Scientist: The target is a molecular chaperone from Eubacteriales: MEDNRAEQIEALEVLTEFNDRLVHNMEIIVKELKGERLDDTDQFLKGIVDAVNWEIQVVNGTLDTLNDGKVRVDKAGFNTAIVALSDAIAAKDDARMAVEFENVIPVFQQLGEAAKEVTK

The starting nanobody, numbered sequentially along its chain, is: EVQLVESGGGLVQPGGSLRLSCAASGFKLVGHNTAWYRQAPGKGRELVAGIDYEGNTNYADSVKGRFTISRDNAKNTLYLQMNSLRPEDTAVYYCAARPVLQIADGPDVHWGQGTLVTVSS

In silico complex, binder last:
Amino acid sequence: MEDNRAEQIEALEVLTEFNDRLVHNMEIIVKELKGERLDDTDQFLKGIVDAVNWEIQVVNGTLDTLNDGKVRVDKAGFNTAIVALSDAIAAKDDARMAVEFENVIPVFQQLGEAAKEVTK
Amino acid sequence: EVQLVESGGGLVQPGGSLRLSCAASGFKLVGHNTAWYRQAPGKGRELVAGIDYEGNTNYADSVKGRFTISRDNAKNTLYLQMNSLRPEDTAVYYCAARPVLQIADGPDVHWGQGTLVTVSS
């Protein structure tokens, strides 16, 4: 009945399949925001926003598994980085967004590593 | 200090109209996901209408064509124009604002305290 750990593992396995691409897309959009927007940069940003929110939803459904035995996701640090990026996006400030994406990249790299660790 | 304050609720006859206001302080509504929710007695809180951070609107089927959401960025205020009111619209109406990105393991929605709308003959 209370066998949701297997479901959490499945969600984390899916996250590991997409996390490296998300981080790569963040690296790309940093370059666009710093020097040269393309016609589709805002559409690209929306896709990244949706992917980040999806990964956070996975974190919210799997935190017990992620942090079983030791703290792999520090919620306070994670949330501080996310709030700063969220505020930059809301302000539509390209320079701030670039900085905050740079700050968020290592956080999501660490999330991907944590998900890989707890899934095998 | 982040705050949302609703106003404009009251008692109205079926077929009548009301305009709800939600004034924000401590942050700017522009660039946030903003919405009106309502909660009838004994029921869960349900989405009525929203404006996302890009400015796109959406409506619950039960209010489409009767209610109009709008956001005045200069006044930092979210509005709900409610026309053709029905008794089933009776509820406490809540303003909500959510950042572009959600956070881990915590509420990231700012809620107002609510304003009561009663539609009764």

Colleague: All structures and binding effects here are model predictions, so experiments might show otherwise.

Scientist: Binder A104, in CDR3, touches target F78, and its backbone hydrogen-bonds to N79. Give me a call on A104F: keep, cut, or indifferent?

Colleague: Keep; predicted binding improves, making this the reference. The ring retains those contacts and adds packing against target I56, V59, N79, I82 and L111, probably filling a largely hydrophobic pocket that alanine leaves open.

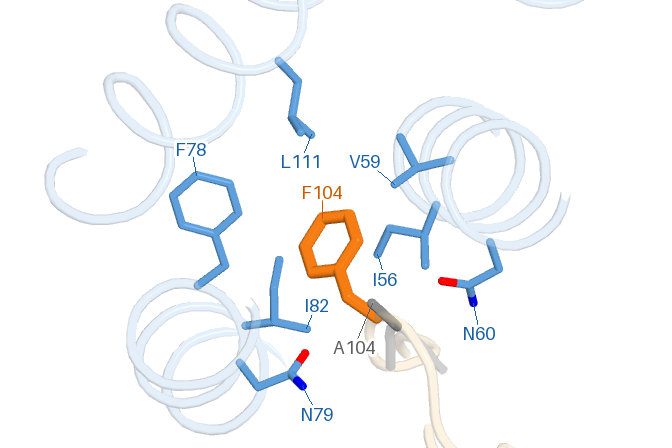
A104F, old side chain gray and new orange, with target I56, V59, F78 and I82 in blue. Only one of the repeated predictions is pictured each time, with dashes for its possible hydrogen bonds; only those that persist from model to model count as bonds in the text.

Scientist: Binder L101 nestles among target V49, V52, I82, L85 and S86, with a backbone hydrogen bond to S86. Is L101P likely to harm binding?

Colleague: Yes, severely, the predictions say. No reliable pose emerges. Proline lacks a backbone NH and leucine's reach, so it may disrupt both bonding and packing.

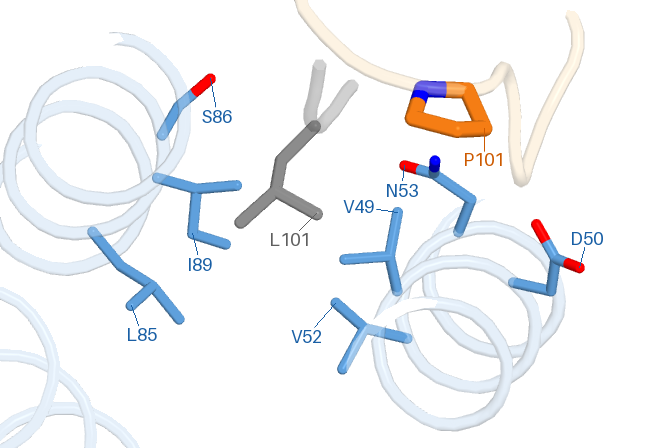
L101P laid onto the reference pose, near target V49, V52 and S86.

Scientist: Consider F104W, in the pocket around target I56, F78 and I82. Does it raise, lower, or preserve binding?

Colleague: It lowers predicted binding. Tryptophan keeps target V59 and F78 but trades I56, I82 and L111 for L63, L66, V73 and K75, suggesting it is too large for the pocket.

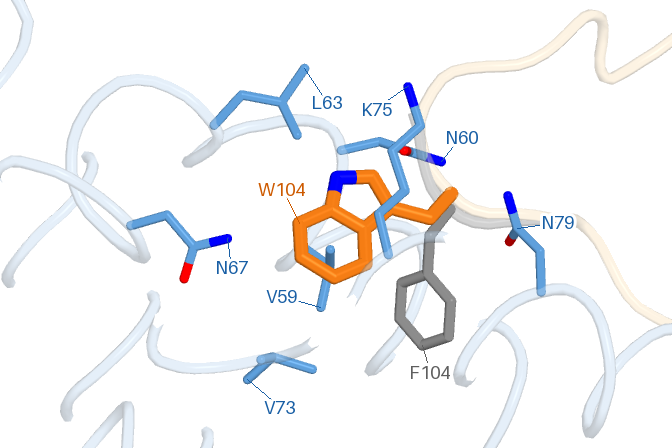
F104W with target V59, L63, V73 and K75.

Scientist: Binder L101 occupies its hydrophobic patch, while I103 touches target N79 and bonds to N60 through its backbone. Any penalty from L101H+I103M?

Colleague: Yes, a large predicted penalty, with no dependable binding arrangement. Polar histidine may suit that patch poorly, but the changes aren't separated.

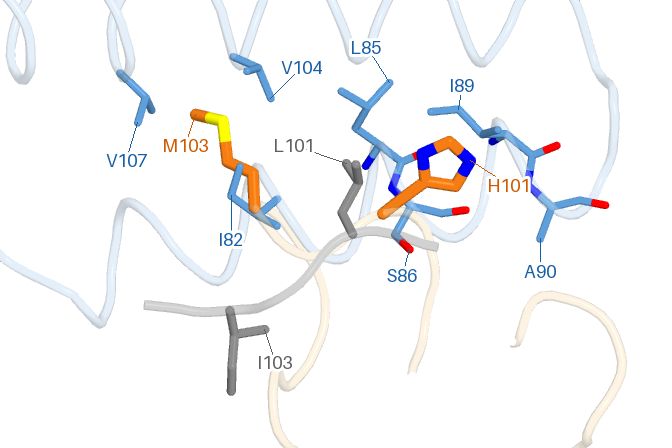
L101H+I103M laid onto the reference pose, near target I82, L85 and S86.

Scientist: What's your call on L101W, replacing the leucine against target V49 and L85?

Colleague: Cut; predicted binding worsens sharply, and the binder's placement becomes uncertain. Tryptophan is hydrophobic too, so size and shape probably matter here.

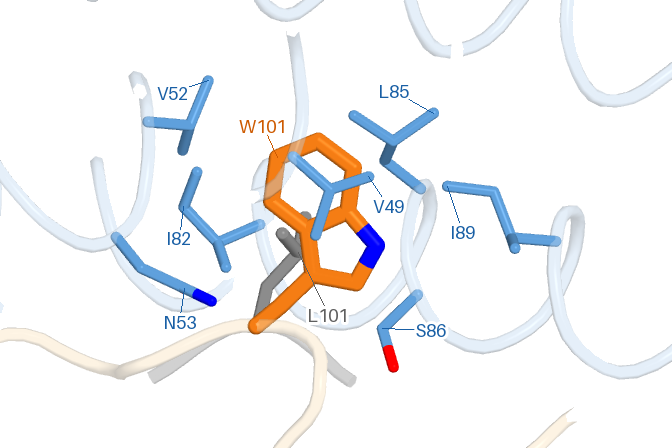
L101W with target V49, V52, I82 and L85.

Scientist: In CDR2, binder E54 only grazes target K46 and K92, and N56 has no lasting contact. Is E54D+N56S likely to be harmful?

Colleague: No, it's predicted to be beneficial and becomes the reference. D54 forms a salt bridge with target K46, binder Y53 settles against that lysine, and S56 brushes it. The shorter acid may fit better, though either change could contribute.

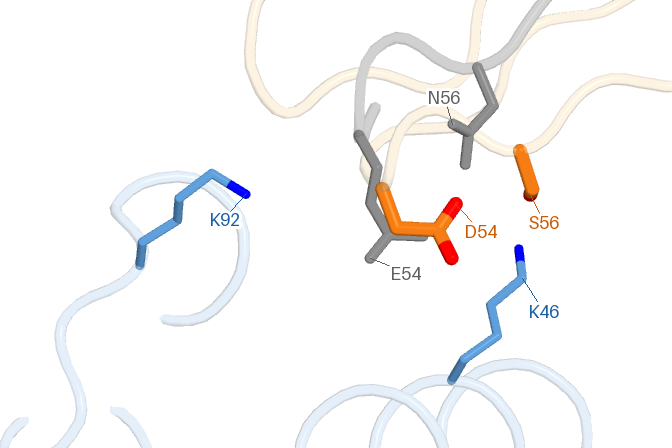
E54D+N56S with target K46 and K92.

Scientist: Consider G31F+L101Y. Binder G31, in CDR1, skims target A90, and L101 sits against V49 and L85. What happens to binding?

Colleague: It's predicted to fall steeply, leaving no trustworthy pose. Tyrosine may crowd the leucine site, as suspected for tryptophan, but G31F could also hurt.

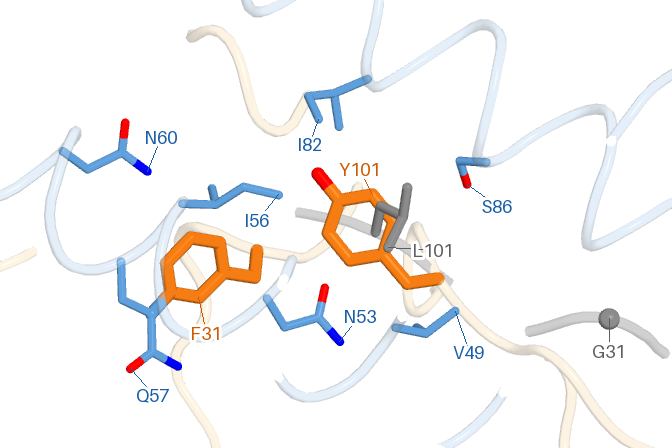
G31F+L101Y with target V49, N53, I82 and S86.

Scientist: Binder V100 contacts target V49, I89 and A90, with backbone bonds to N53 and S86, while F104 fills its pocket. Any penalty from V100I+F104A?

Colleague: None predicted, and no bonus, so the reference stays. Isoleucine keeps valine's contacts, while alanine retains only target F78 and the N79 bond. The contacts don't explain why losing the ring is tolerated.

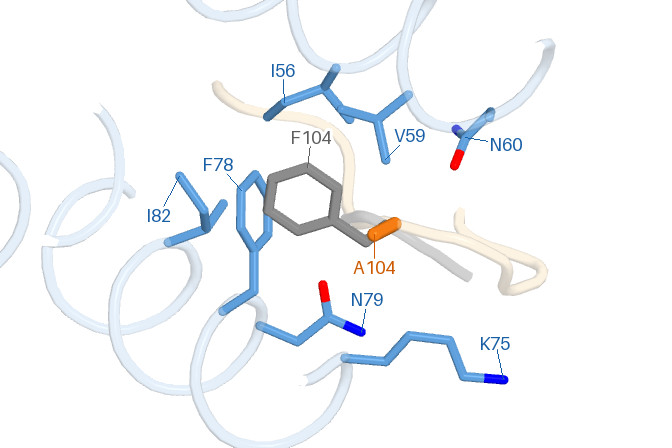
The F104A change with target I56, V59, F78 and I82.

Scientist: Binder D105 makes a salt bridge with target K75 and a hydrogen bond to N79. Keep or cut D105L?

Colleague: Cut; computed binding worsens. Leucine lies against target N60, L63 and K75 and gains a backbone bond to N60, which apparently can't compensate for losing the polar interactions.

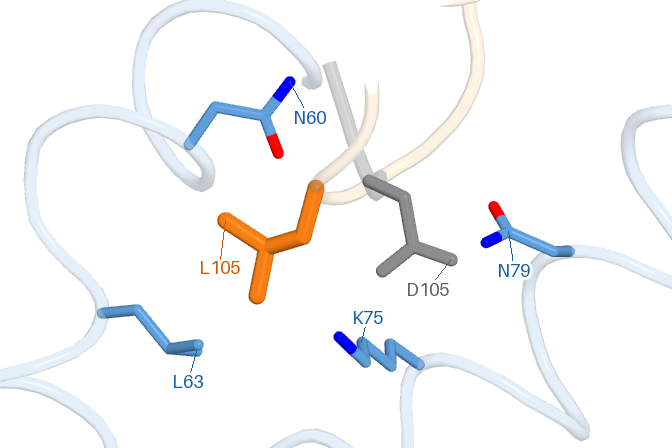
D105L with target N60, L63, K75 and N79.

Scientist: Is F104A alone likely to be harmful, given the ring's contacts with target I56, V59, I82 and L111?

Colleague: No, it's predicted to be neutral, and the reference keeps F104. Alanine again holds just target F78 and the N79 bond. Phenylalanine's earlier advantage doesn't recur in this background, for reasons the contacts don't reveal.

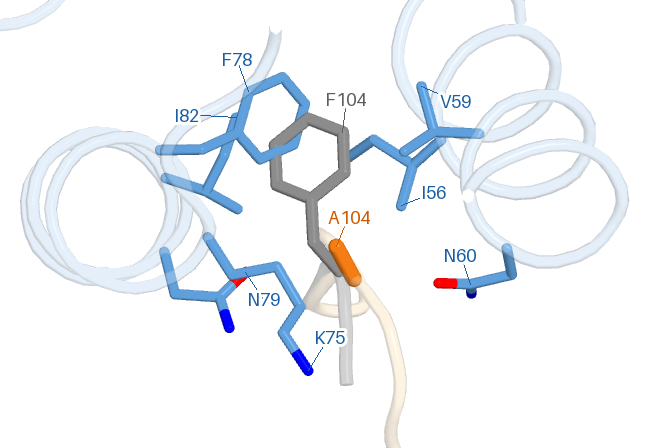
F104A with target I56, F78, N79 and I82.

Scientist: Binder D52 and D54 both form salt bridges with target K46. Does D52W+D54Y raise, lower, or preserve binding?

Colleague: It greatly lowers predicted binding. Y54 rests against the lysine, W52 finds no stable partner, and binder Y53 and V100 lose target K46 and A90, respectively. Removing both acids beside a positive charge is a plausible cause.

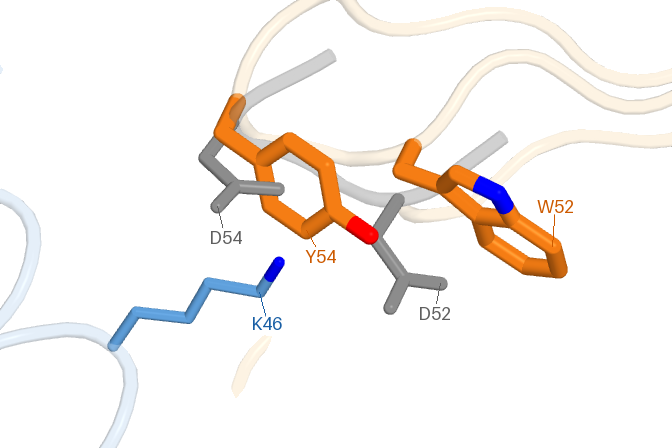
D52W+D54Y with target K46.

Scientist: Any penalty from D105Q, replacing the acid paired with target K75?

Colleague: Neither penalty nor bonus is predicted, so D105 stays. Glutamine hydrogen-bonds to target K75, and its backbone to N60. Compared with leucine, this suggests a polar partner for the lysine suffices without a charge.

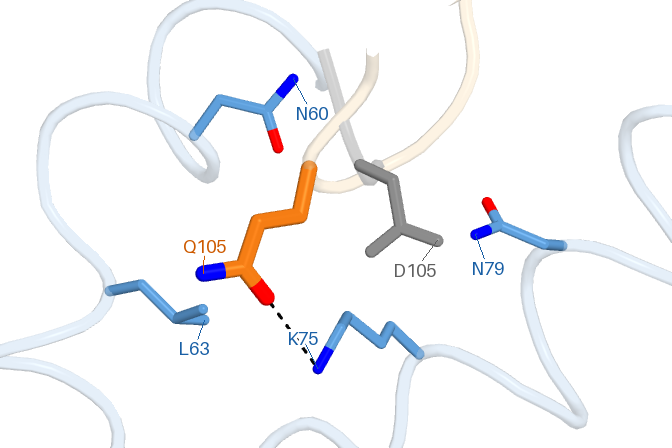
D105Q with target N60, L63 and K75.

Scientist: Binder I103 has its contact with target N79 and backbone bond to N60. Your call on I103L?

Colleague: Indifferent; modelled binding is flat, and I103 stays. Leucine preserves both interactions, so the exact branching seems unimportant. Binder D54's salt bridge disappears without evident cost.

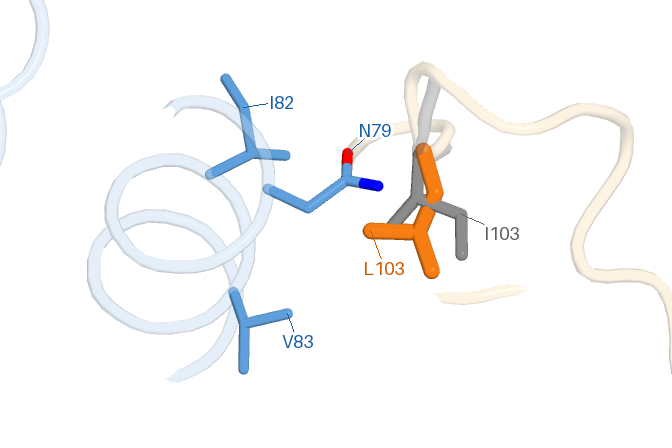
I103L with target N79, I82 and V83.

Scientist: Is D54F likely to be harmful, removing just one acid paired with target K46?

Colleague: Yes, it's predicted to hurt. Phenylalanine touches target L45 and K46, but binder Y53 and V100 again lose their K46 and A90 contacts. Since other candidates shed this salt bridge harmlessly, disruption by the bulky ring may matter more.

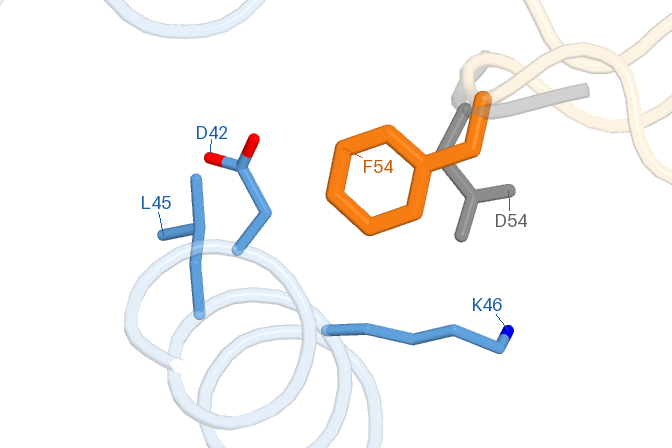
D54F with target D42, L45 and K46.

Scientist: Consider Q102S+P107D. Binder Q102 hydrogen-bonds to target N53 and touches I56 and Q57, while binder P107 has no consistent contact. Which way does binding move?

Colleague: Predicted binding rises, and this candidate becomes the reference. S102 keeps only the backbone bond to target N53, and D107 finds no regular partner. Binder D54 loses its salt bridge, and binder D52 nears the like-charged target D50. These contacts don't explain the gain, and neither change can be credited alone.

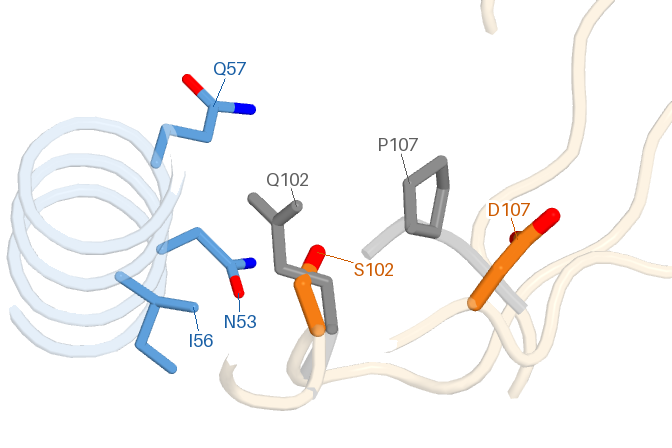
Q102S+P107D with target N53, I56 and Q57.

Scientist: Any penalty from L101P+F104A, replacing the side chains against target V49 and F78, respectively?

Colleague: Yes, a heavy predicted one, with no credible pose. Proline is the likely cause, since it is damaging alone, whereas F104A alone is neutral in the previous reference.

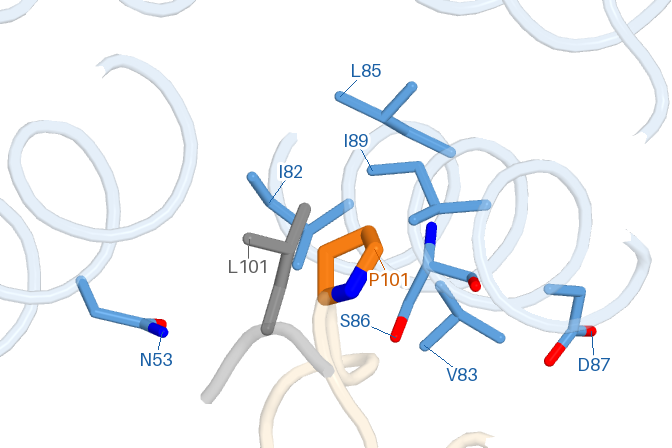
The L101P change laid onto the reference pose, near target I82, L85 and S86.

Scientist: Binder N33, in CDR1, lightly touches target N53, and L101 contacts V49, V52 and L85. Keep, cut, or indifferent on N33F+L101N?

Colleague: Cut; predicted binding is far worse, and the pose is unresolved. Asparagine probably puts a polar amide where hydrophobic packing is needed, though N33F may share the blame.

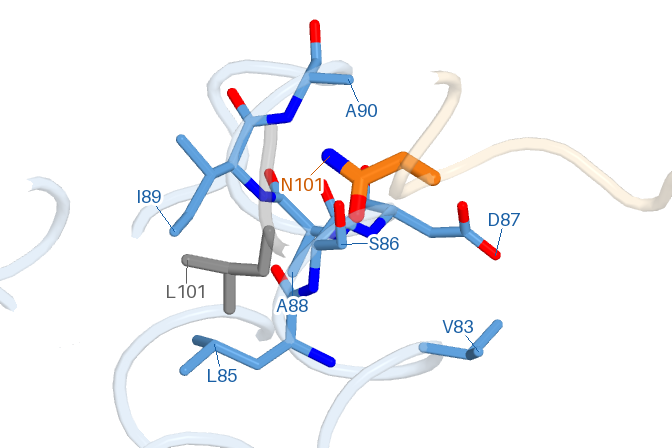
The L101N change laid onto the reference pose, near target L85, S86 and I89.

Scientist: Which design comes out best overall?

Colleague: The one carrying E54D+N56S+Q102S+A104F+P107D, predicted to bind far better than the start, with a confidently modelled interface: EVQLVESGGGLVQPGGSLRLSCAASGFKLVGHNTAWYRQAPGKGRELVAGIDYDGSTNYADSVKGRFTISRDNAKNTLYLQMNSLRPEDTAVYYCAARPVLSIFDGDDVHWGQGTLVTVSS

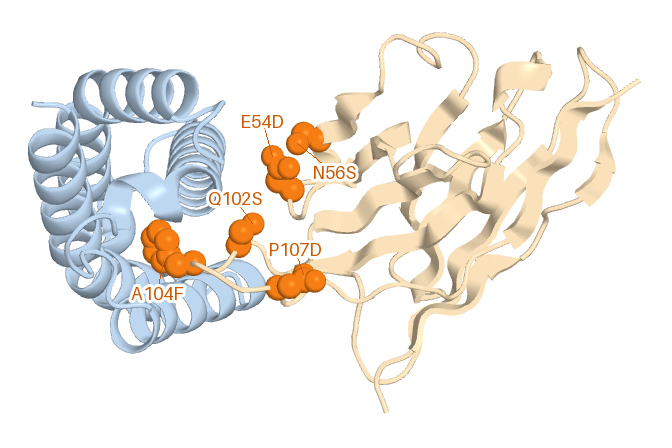
The final complex, target pale blue and binder pale orange, with side chains that differ from the start as orange spheres.

Scientist: So what does this target want from a binder?

Colleague: The predictions favor CDR3 positions 100 to 105 lying along the target's helices, with backbone hydrogen bonds to target N53, N60, N79 and S86. Binder L101 looks most demanding: every candidate replacing it fares far worse, though only proline and tryptophan are isolated changes.

Aliphatic side chains suit binder positions 100 and 103, serine suffices at 102 alongside D107, and 105 favors an acid or polar amide facing target K75. Phenylalanine fits at 104, although its advantage over alanine depends on the background. In CDR2, the predictions favor short acids at 52 and 54 beside target K46.

They argue against proline, bulky rings and probably polar groups at binder position 101, tryptophan at 104, leucine at 105, and aromatics in place of the CDR2 acids.